The target is an archaeal MoaB, an enzyme of molybdopterin biosynthesis. The site spans a helical surface and a neighboring stretch of loop and strand, and the binder is a 66-residue miniprotein. Nothing here comes from a binding experiment: all structures and effects are computed predictions.

Target sequence: MTHKHQKETECKIKIITVSDTRNIEKDKSGDKIQEILNDKKHTIDRTIIKDNKTQIINKISQKYDLIIYCGGTGISKRDVTVEAIKPLLDKEITGFAQYFRSKSFEEVGSRAILTRAIGGVINNTLVFALPGSVNAAKTGAKIIKKELNHLMYHIKQ

Starting binder: NYENGDYTPAELARFAAGFERQLGRVNRQLGRAIQDGASEAVQDRLVDEFIRLYKQYRVVRRKRAQ

A model of the two together, with the target as the first chain:
């Protein structure tokens, strides 16, 4: 069923890779997200920051419609992206995490229990956090792309 | 006490503006802490303060939307 709210919308997008080791030339996961979301009507900015709550929070900005954090969603001591973002969500889109995990089960089986992908809204900005692997980033970006116009319609209400 | 009282729209607007200024100040402190390589303890304190202020700001925004 086609939703009446799926008209195409210009979107200002920020992709933030969270990694202590990557640089822009070696950020395959960020590249994949950008490739999937690329559209003539969108603008996409990229940056890389460390696995650090201060840097993650400092990058939250209302000048973007969509911010995607990539990396730092696991369970190790250095994985702090979810801990930084989740307390700041005005509303969590719990269906995103559920659907993402369902797709990850199809791809990697029980390994998907380690994922802590999350999505929600901070003020007027959509914010998602994806695992840092290329395949997980791809899966998350595809879900976001498919639903972006619908999500943008609702946050503008 | 904005959480437990009835406030006018003008009062809620003033509270929101106050929290916005405080969040801006703490965000600039976070940026300086990154730039200066401040200790983990200093950074954690600033992060906690930002989250605390944001939660208070969120309450005010929700009351304004009612």
């Amino acid at each position: 069923m086609t939703h009446k709210h799926q008209k195409e919308t210009e979107c200002k997008i920020k992709i933030i890779t969270v990694s202590d080791t990557r640089n822009i030339e070696k950020d395959k996961s960020g590249d994949k997200i950008q490739e999937i979301l690329n559209d003539k009507k969108h603008t996409i900015d990229r940056t890389i920051i460390k696995d650090n709550k201060t840097q993650i929070i400092n990058k939250i900005s209302q000048k973007y419609d969509l911010i995607i954090y990539c990396g730092g969603t696991g369970i190790s001591k250095r994985d702090v992206t979810v801990e930084a973002i989740k307390p700041l969500l005005d509303k969590e889109i719990t269906g995103f995490a559920q659907y993402f995990r369902s797709k990850s089960f199809e791809e990697v089986g029980s390994r998907a229990i380690l994922t802590r992908a999350i999505g929600g809204v901070i003020n007027n900005t959509l914010v998602f956090a994806l695992p840092g692997s290329v395949n997980a980033a791809k899966t998350g970006a595809k879900i976001i792309k498919k639903e972006l116009n619908h999500l943008m319609y609702h946050i503008k209400q | 006490n904005y959480e437990n009282g009835d406030y006018t729209p003008a009062e809620l607007a003033r509270f929101a503006a106050g929290f916005e200024r405080q969040l801006g100040r703490v965000n600039r402190q976070l940026g300086r802490a990154i730039q200066d390589g401040a200790s983990e303890a200093v950074q954690d304190r600033l992060v906690d303060e930002f989250i605390r202020l944001y939660k208070q700001y969120r309450v005010v925004r929700r009351k304004r939307a009612q």

On the target, the site includes helical residues Lys53, Thr54, Gln55, Ile57, Asn58, Pro87 and Leu88, strand residues Asp90 and Ile122, and loop residues Asn52, Leu89 and Asn123. The binder's first helix lies against Thr54, Gln55 and Asn58, while its second runs from Asn52 across to Asp90. Each mutant carries one swap in the binder and is compared with the current lead, initially the starting design.

The Y54M swap, in the second helix, is expected to hurt binding. The binder's Tyr54 rests against the target's Leu88 and hydrogen-bonds to Asp90, whereas the mutant cannot be placed reliably on the target. Methionine keeps the hydrophobic character but lacks the ring and hydroxyl, which probably suit this mixed nonpolar and acidic surface.

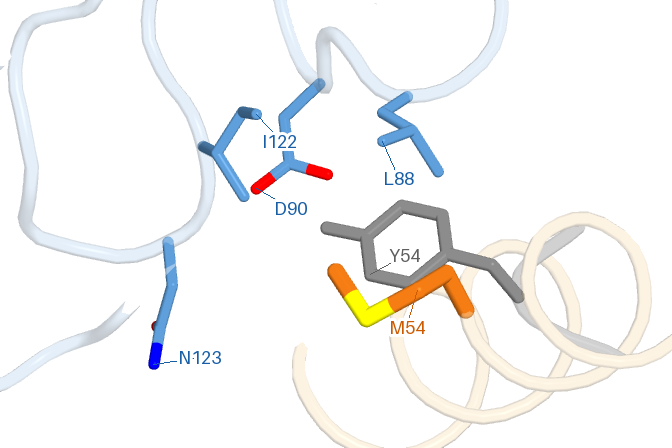
Y54M near target Leu88, Asp90, Ile122 and Asn123, with the old side chain in gray, the new one in orange and target residues in blue. Throughout, dashed lines are the polar contacts of just the one model drawn; only those that persist from model to model count as bonds in the text.

Farther along that helix, R61L is predicted to diminish binding sharply. The binder's Arg61 forms a salt bridge with the target's Asp90, which uncharged leucine cannot do. The mutant's binding mode is uncertain, but the lost charge pairing is a likely cause.

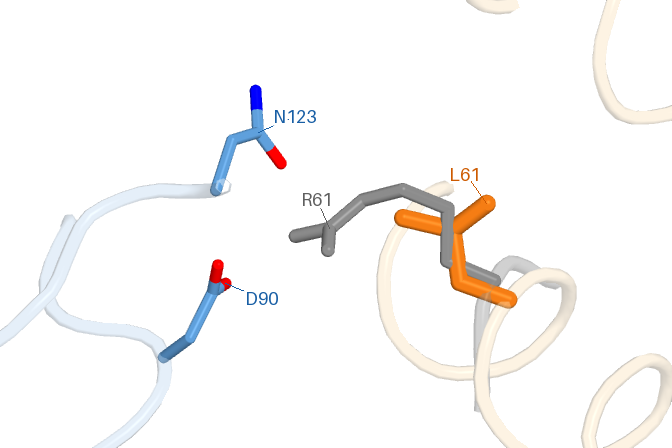
R61L beside target Asp90 and Asn123.

In the first helix, L30A is expected to hurt. The binder's Leu30 sits against the target's Thr54, and alanine only grazes it. A lone methyl group seems too short to cover this part of the target helix.

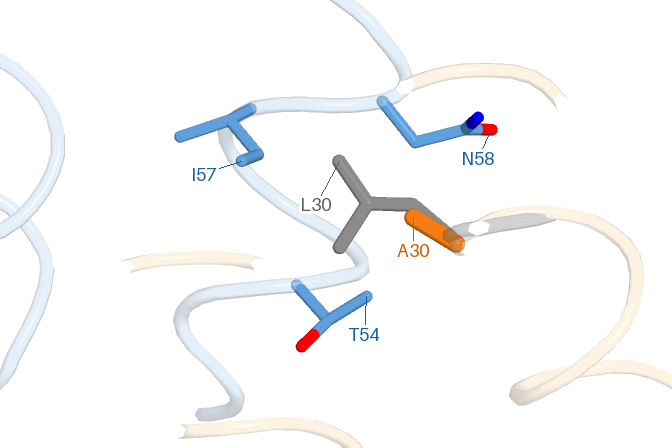
L30A opposite target Thr54, Ile57 and Asn58.

The D44Q mutant, altered in the second helix, is predicted to boost binding. The binder's Asp44 has no lasting contact with the target, and glutamine just brushes the target's Lys53. The longer side chain may help with reach, but so faint a contact does not explain the gain, especially as a negative charge near a lysine is given up. This mutant becomes the current lead.

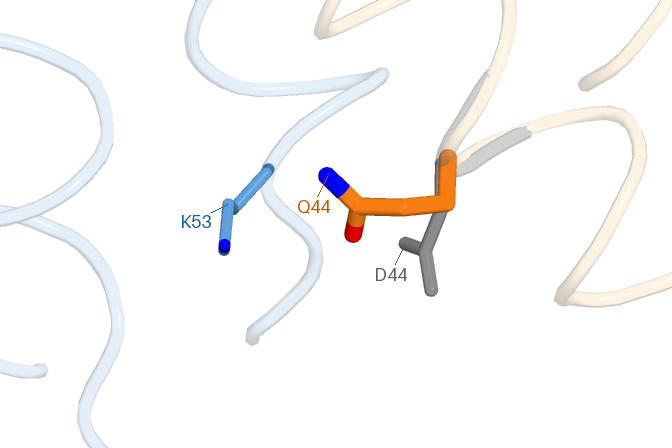
D44Q next to target Lys53.

With R58S, binding is predicted to diminish. The binder's Arg58, in the second helix, hydrogen-bonds to the target backbone at Pro87 and Leu89 and leans on Asp90. Serine instead hydrogen-bonds to Asp90, and the binder's Arg62 loses its bond to the Asp90 backbone. The small side chain may leave too much of this surface uncovered.

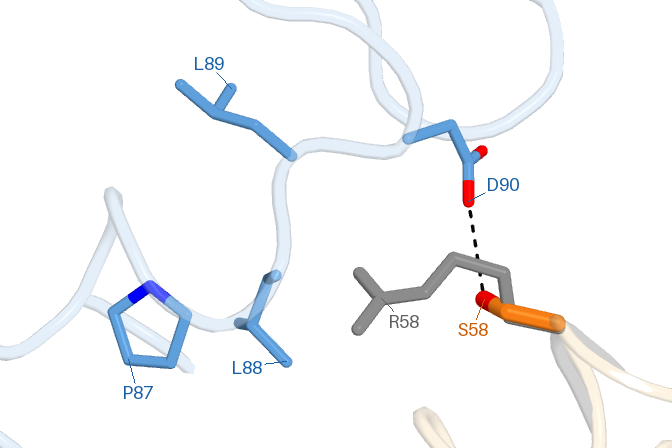
R58S with target Pro87, Leu88, Leu89 and Asp90.

The F50L swap, midway along the second helix, is expected to hurt. The binder's Phe50 covers the target's Ile57 and Leu88, while leucine makes only glancing contact with Ile57. The binder's Asn27 and Leu30 gain contacts with the target's Asn58, but its Gln43 loses hydrogen bonds to Asn52 and Thr54, and its Val47 leaves Ile57. The smaller side chain apparently lets the interface shift.

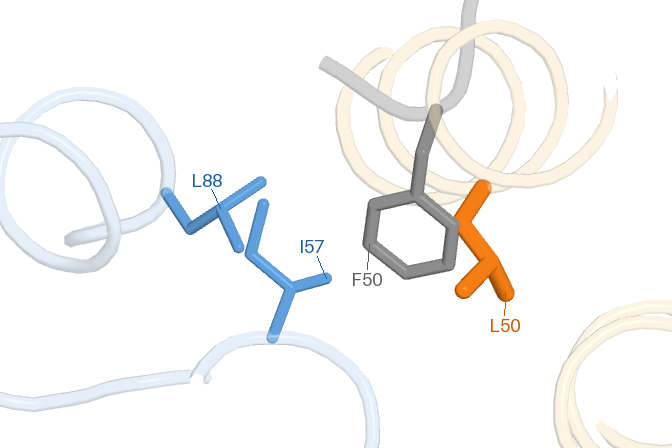
F50L facing target Ile57 and Leu88.

At the same position, F50Y is expected to help. Tyrosine lies against the target's Ile57 and Leu88 just as phenylalanine does, preserving a broad ring over these hydrophobic side chains. Its hydroxyl makes no evident new bond to the target, so the contacts leave the gain unexplained. The swap joins D44Q in the current lead.

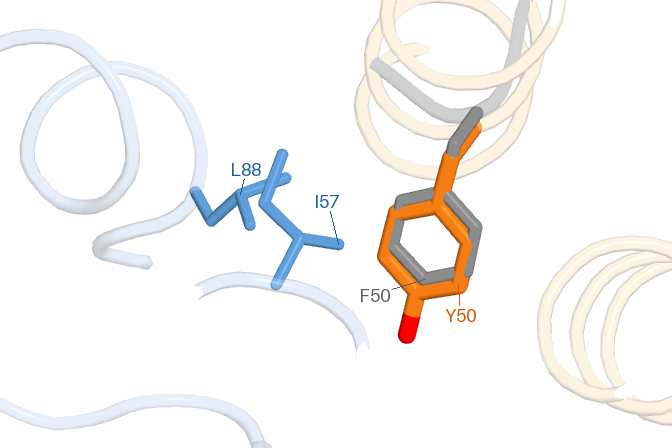
F50Y facing target Ile57 and Leu88.

G31S, in the first helix, is predicted to diminish binding. The binder's Gly31 only skims the target's Asn58, and serine adds a hydrogen bond to it. The contacts do not account for the loss, although a side chain may crowd a place where the helices approach closely.

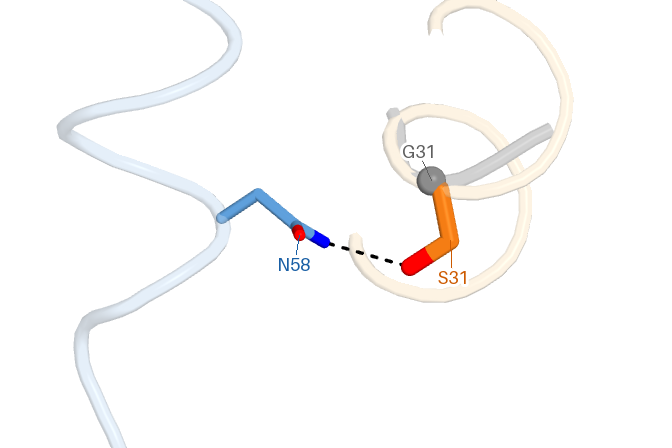
G31S alongside target Asn58.

A boost in binding is predicted for L30M. Where the binder's Leu30 contacts the target's Thr54, methionine keeps that contact and also reaches Ile57. Taken with the alanine mutant, this suggests that a longer nonpolar side chain fills the space better. The current lead now carries D44Q, F50Y and L30M.

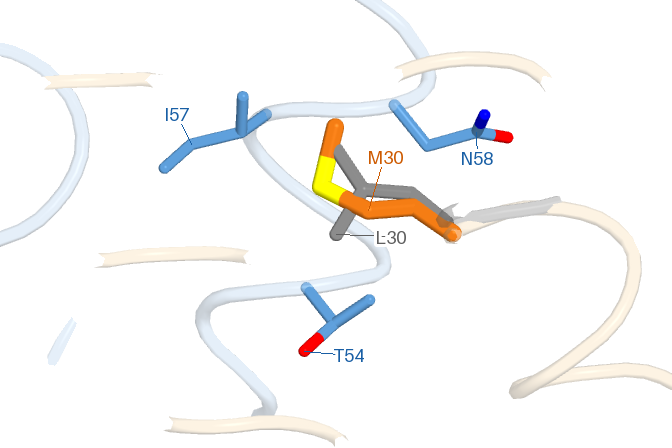
L30M opposite target Thr54, Ile57 and Asn58.

The Y50E mutant is expected to hurt binding badly. The binder's Tyr50 covers the target's Ile57 and Leu88, and with glutamate there no dependable complex emerges. Burying a carboxylate against hydrocarbon is probably costly, and both nonaromatic side chains tried here fare worse than the rings.

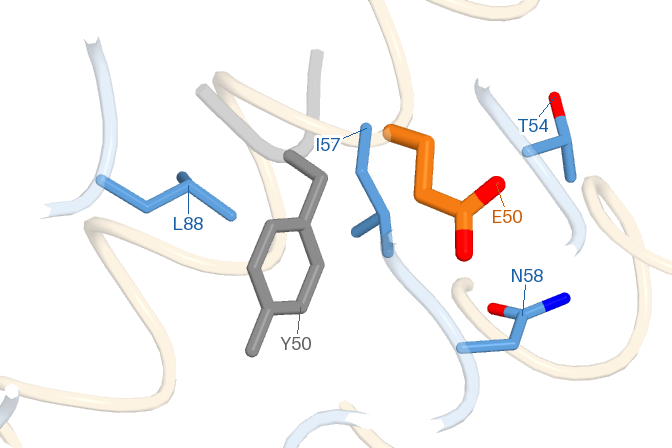
Y50E among target Thr54, Ile57, Asn58 and Leu88.

R58F is predicted to leave binding essentially unchanged. Phenylalanine gives up the hydrogen bonds from the binder's Arg58 to the target backbone at Pro87 and Leu89 and rests on Asp90 instead. Elsewhere, the binder's Gln44 gains a hydrogen bond to the target's Lys53. These new contacts may offset the loss, so the backbone bonds appear replaceable. The current lead keeps arginine.

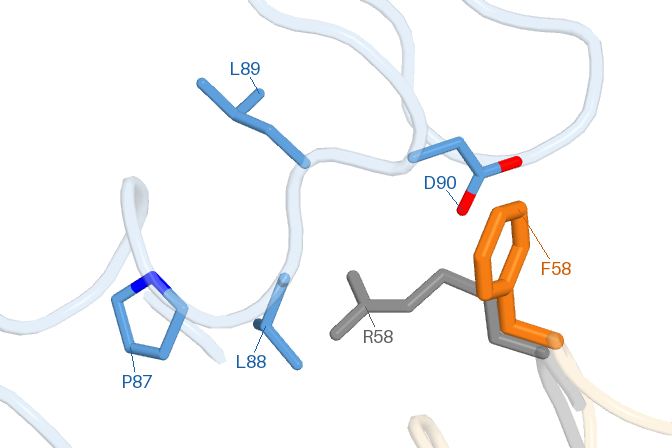
R58F with target Pro87, Leu88, Leu89 and Asp90.

For R61Y, a steep drop in binding is predicted. In the current lead, the binder's Arg61 pairs with the target's Asp90 and also lies against Asn123. Tyrosine retains only the Asn123 contact, and a new hydrogen bond from the binder's Gln44 to the target's Lys53 does not compensate. As with leucine, the missing positive charge is the likely problem.

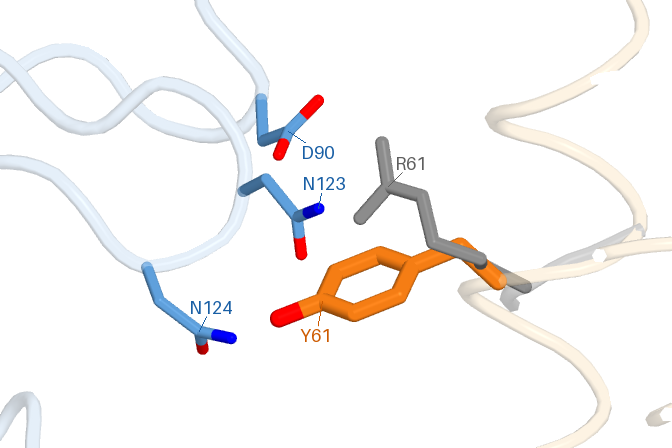
R61Y beside target Asp90, Asn123 and Asn124.

The R58K swap is expected to hurt. Like the binder's Arg58, lysine hydrogen-bonds to the target backbone at Pro87 and Leu89, and it also contacts Asp90. However, the binder's Tyr54 no longer rests on Asp90, and its Tyr57 loses a hydrogen bond to the target's Asn123. Since phenylalanine is tolerated while lysine and serine are not, a large side chain with a flat end may matter more here than charge.

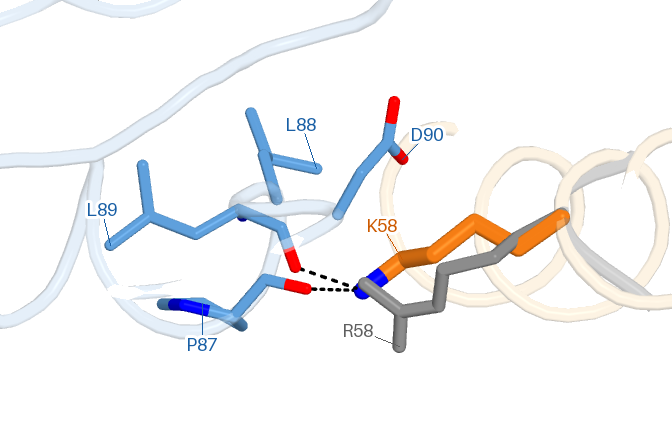
R58K with target Pro87, Leu88, Leu89 and Asp90.

Little difference is expected from I34V, in the first helix. The binder's Ile34 contacts the target's Thr54, Gln55 and Asn58, and the shorter valine lets go of Asn58. The binder's Gln44 gains a hydrogen bond to Lys53, while its Tyr57 loses the one to Asn123. Either branched side chain seems adequate, and the current lead retains isoleucine.

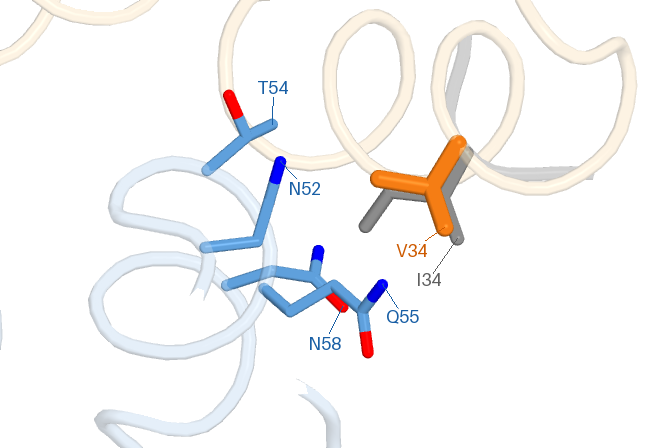
I34V near target Asn52, Thr54, Gln55 and Asn58.

Y54E is predicted to diminish binding greatly. In the current lead, the binder's Tyr54 nestles against the target's Leu88, Asp90 and Ile122 and hydrogen-bonds to Asp90 and the Asn123 backbone. Glutamate keeps only the Leu88 contact and brings its negative charge close to Asp90. The binder's Arg58 gains a bond to the Leu88 backbone, but its Tyr57 loses the bond to Asn123. Repulsion probably compounds the loss of the ring and hydroxyl.

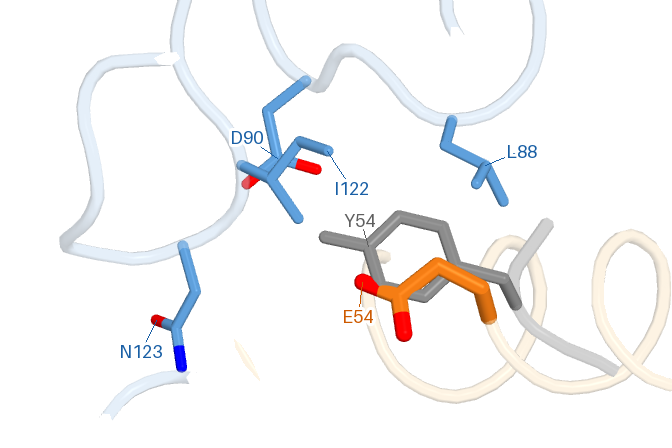
Y54E near target Leu88, Asp90, Ile122 and Asn123.

R61L, now made in the current lead, is expected to hurt binding. The salt bridge from the binder's Arg61 to the target's Asp90 disappears, leucine scarcely reaches Asn123, and the binder's Tyr57 loses its hydrogen bond to that residue. The penalty is smaller than in the starting design, perhaps because the intervening swaps support the rest of the interface.

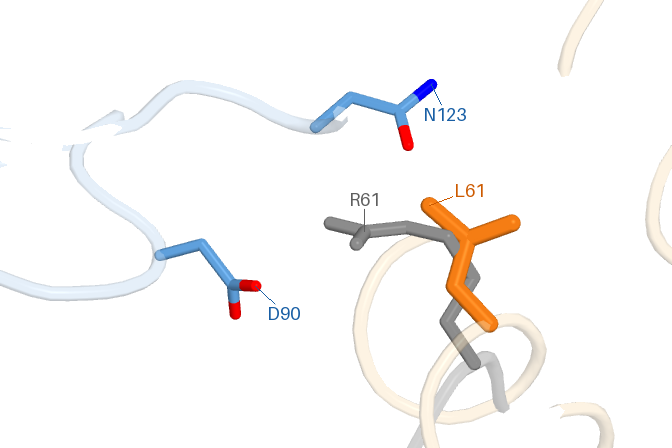
R61L beside target Asp90 and Asn123.

The best design overall combines L30M, D44Q and F50Y. It is predicted to bind far better than the starting design, and its interface is modelled with confidence.

Final binder: NYENGDYTPAELARFAAGFERQLGRVNRQMGRAIQDGASEAVQQRLVDEYIRLYKQYRVVRRKRAQ

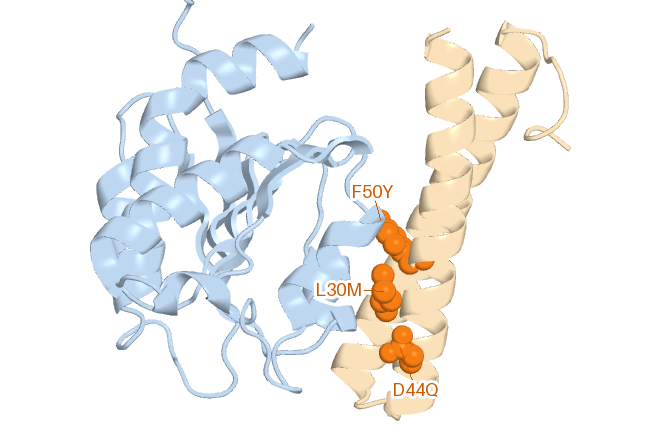
The final complex, with the target in pale blue, the binder in pale orange and side chains that differ from the start as orange spheres.

For this target, the predictions favor hydrophobic cover over Ile57 and Leu88 together with polar partners for Asp90. The binder does best with an aromatic ring at position 50, preferably tyrosine, and a long nonpolar side chain such as methionine at 30. Around the target's Asp90, the predictions favor tyrosine at binder position 54 for packing and hydrogen bonding, arginine at 61 for the salt bridge, and arginine or phenylalanine at 58. Glutamine is preferred to aspartate at 44, and either isoleucine or valine serves at 34. The binder's Asn27, Gln43, Val47, Ile51, Tyr57 and Arg62 also contact the target, but their preferences are untested.

The predictions most strongly disfavor glutamate at binder positions 50 and 54 and an uncharged residue at 61. They also count against alanine at 30, serine in place of glycine at 31, leucine at 50, methionine at 54, and serine or lysine at 58.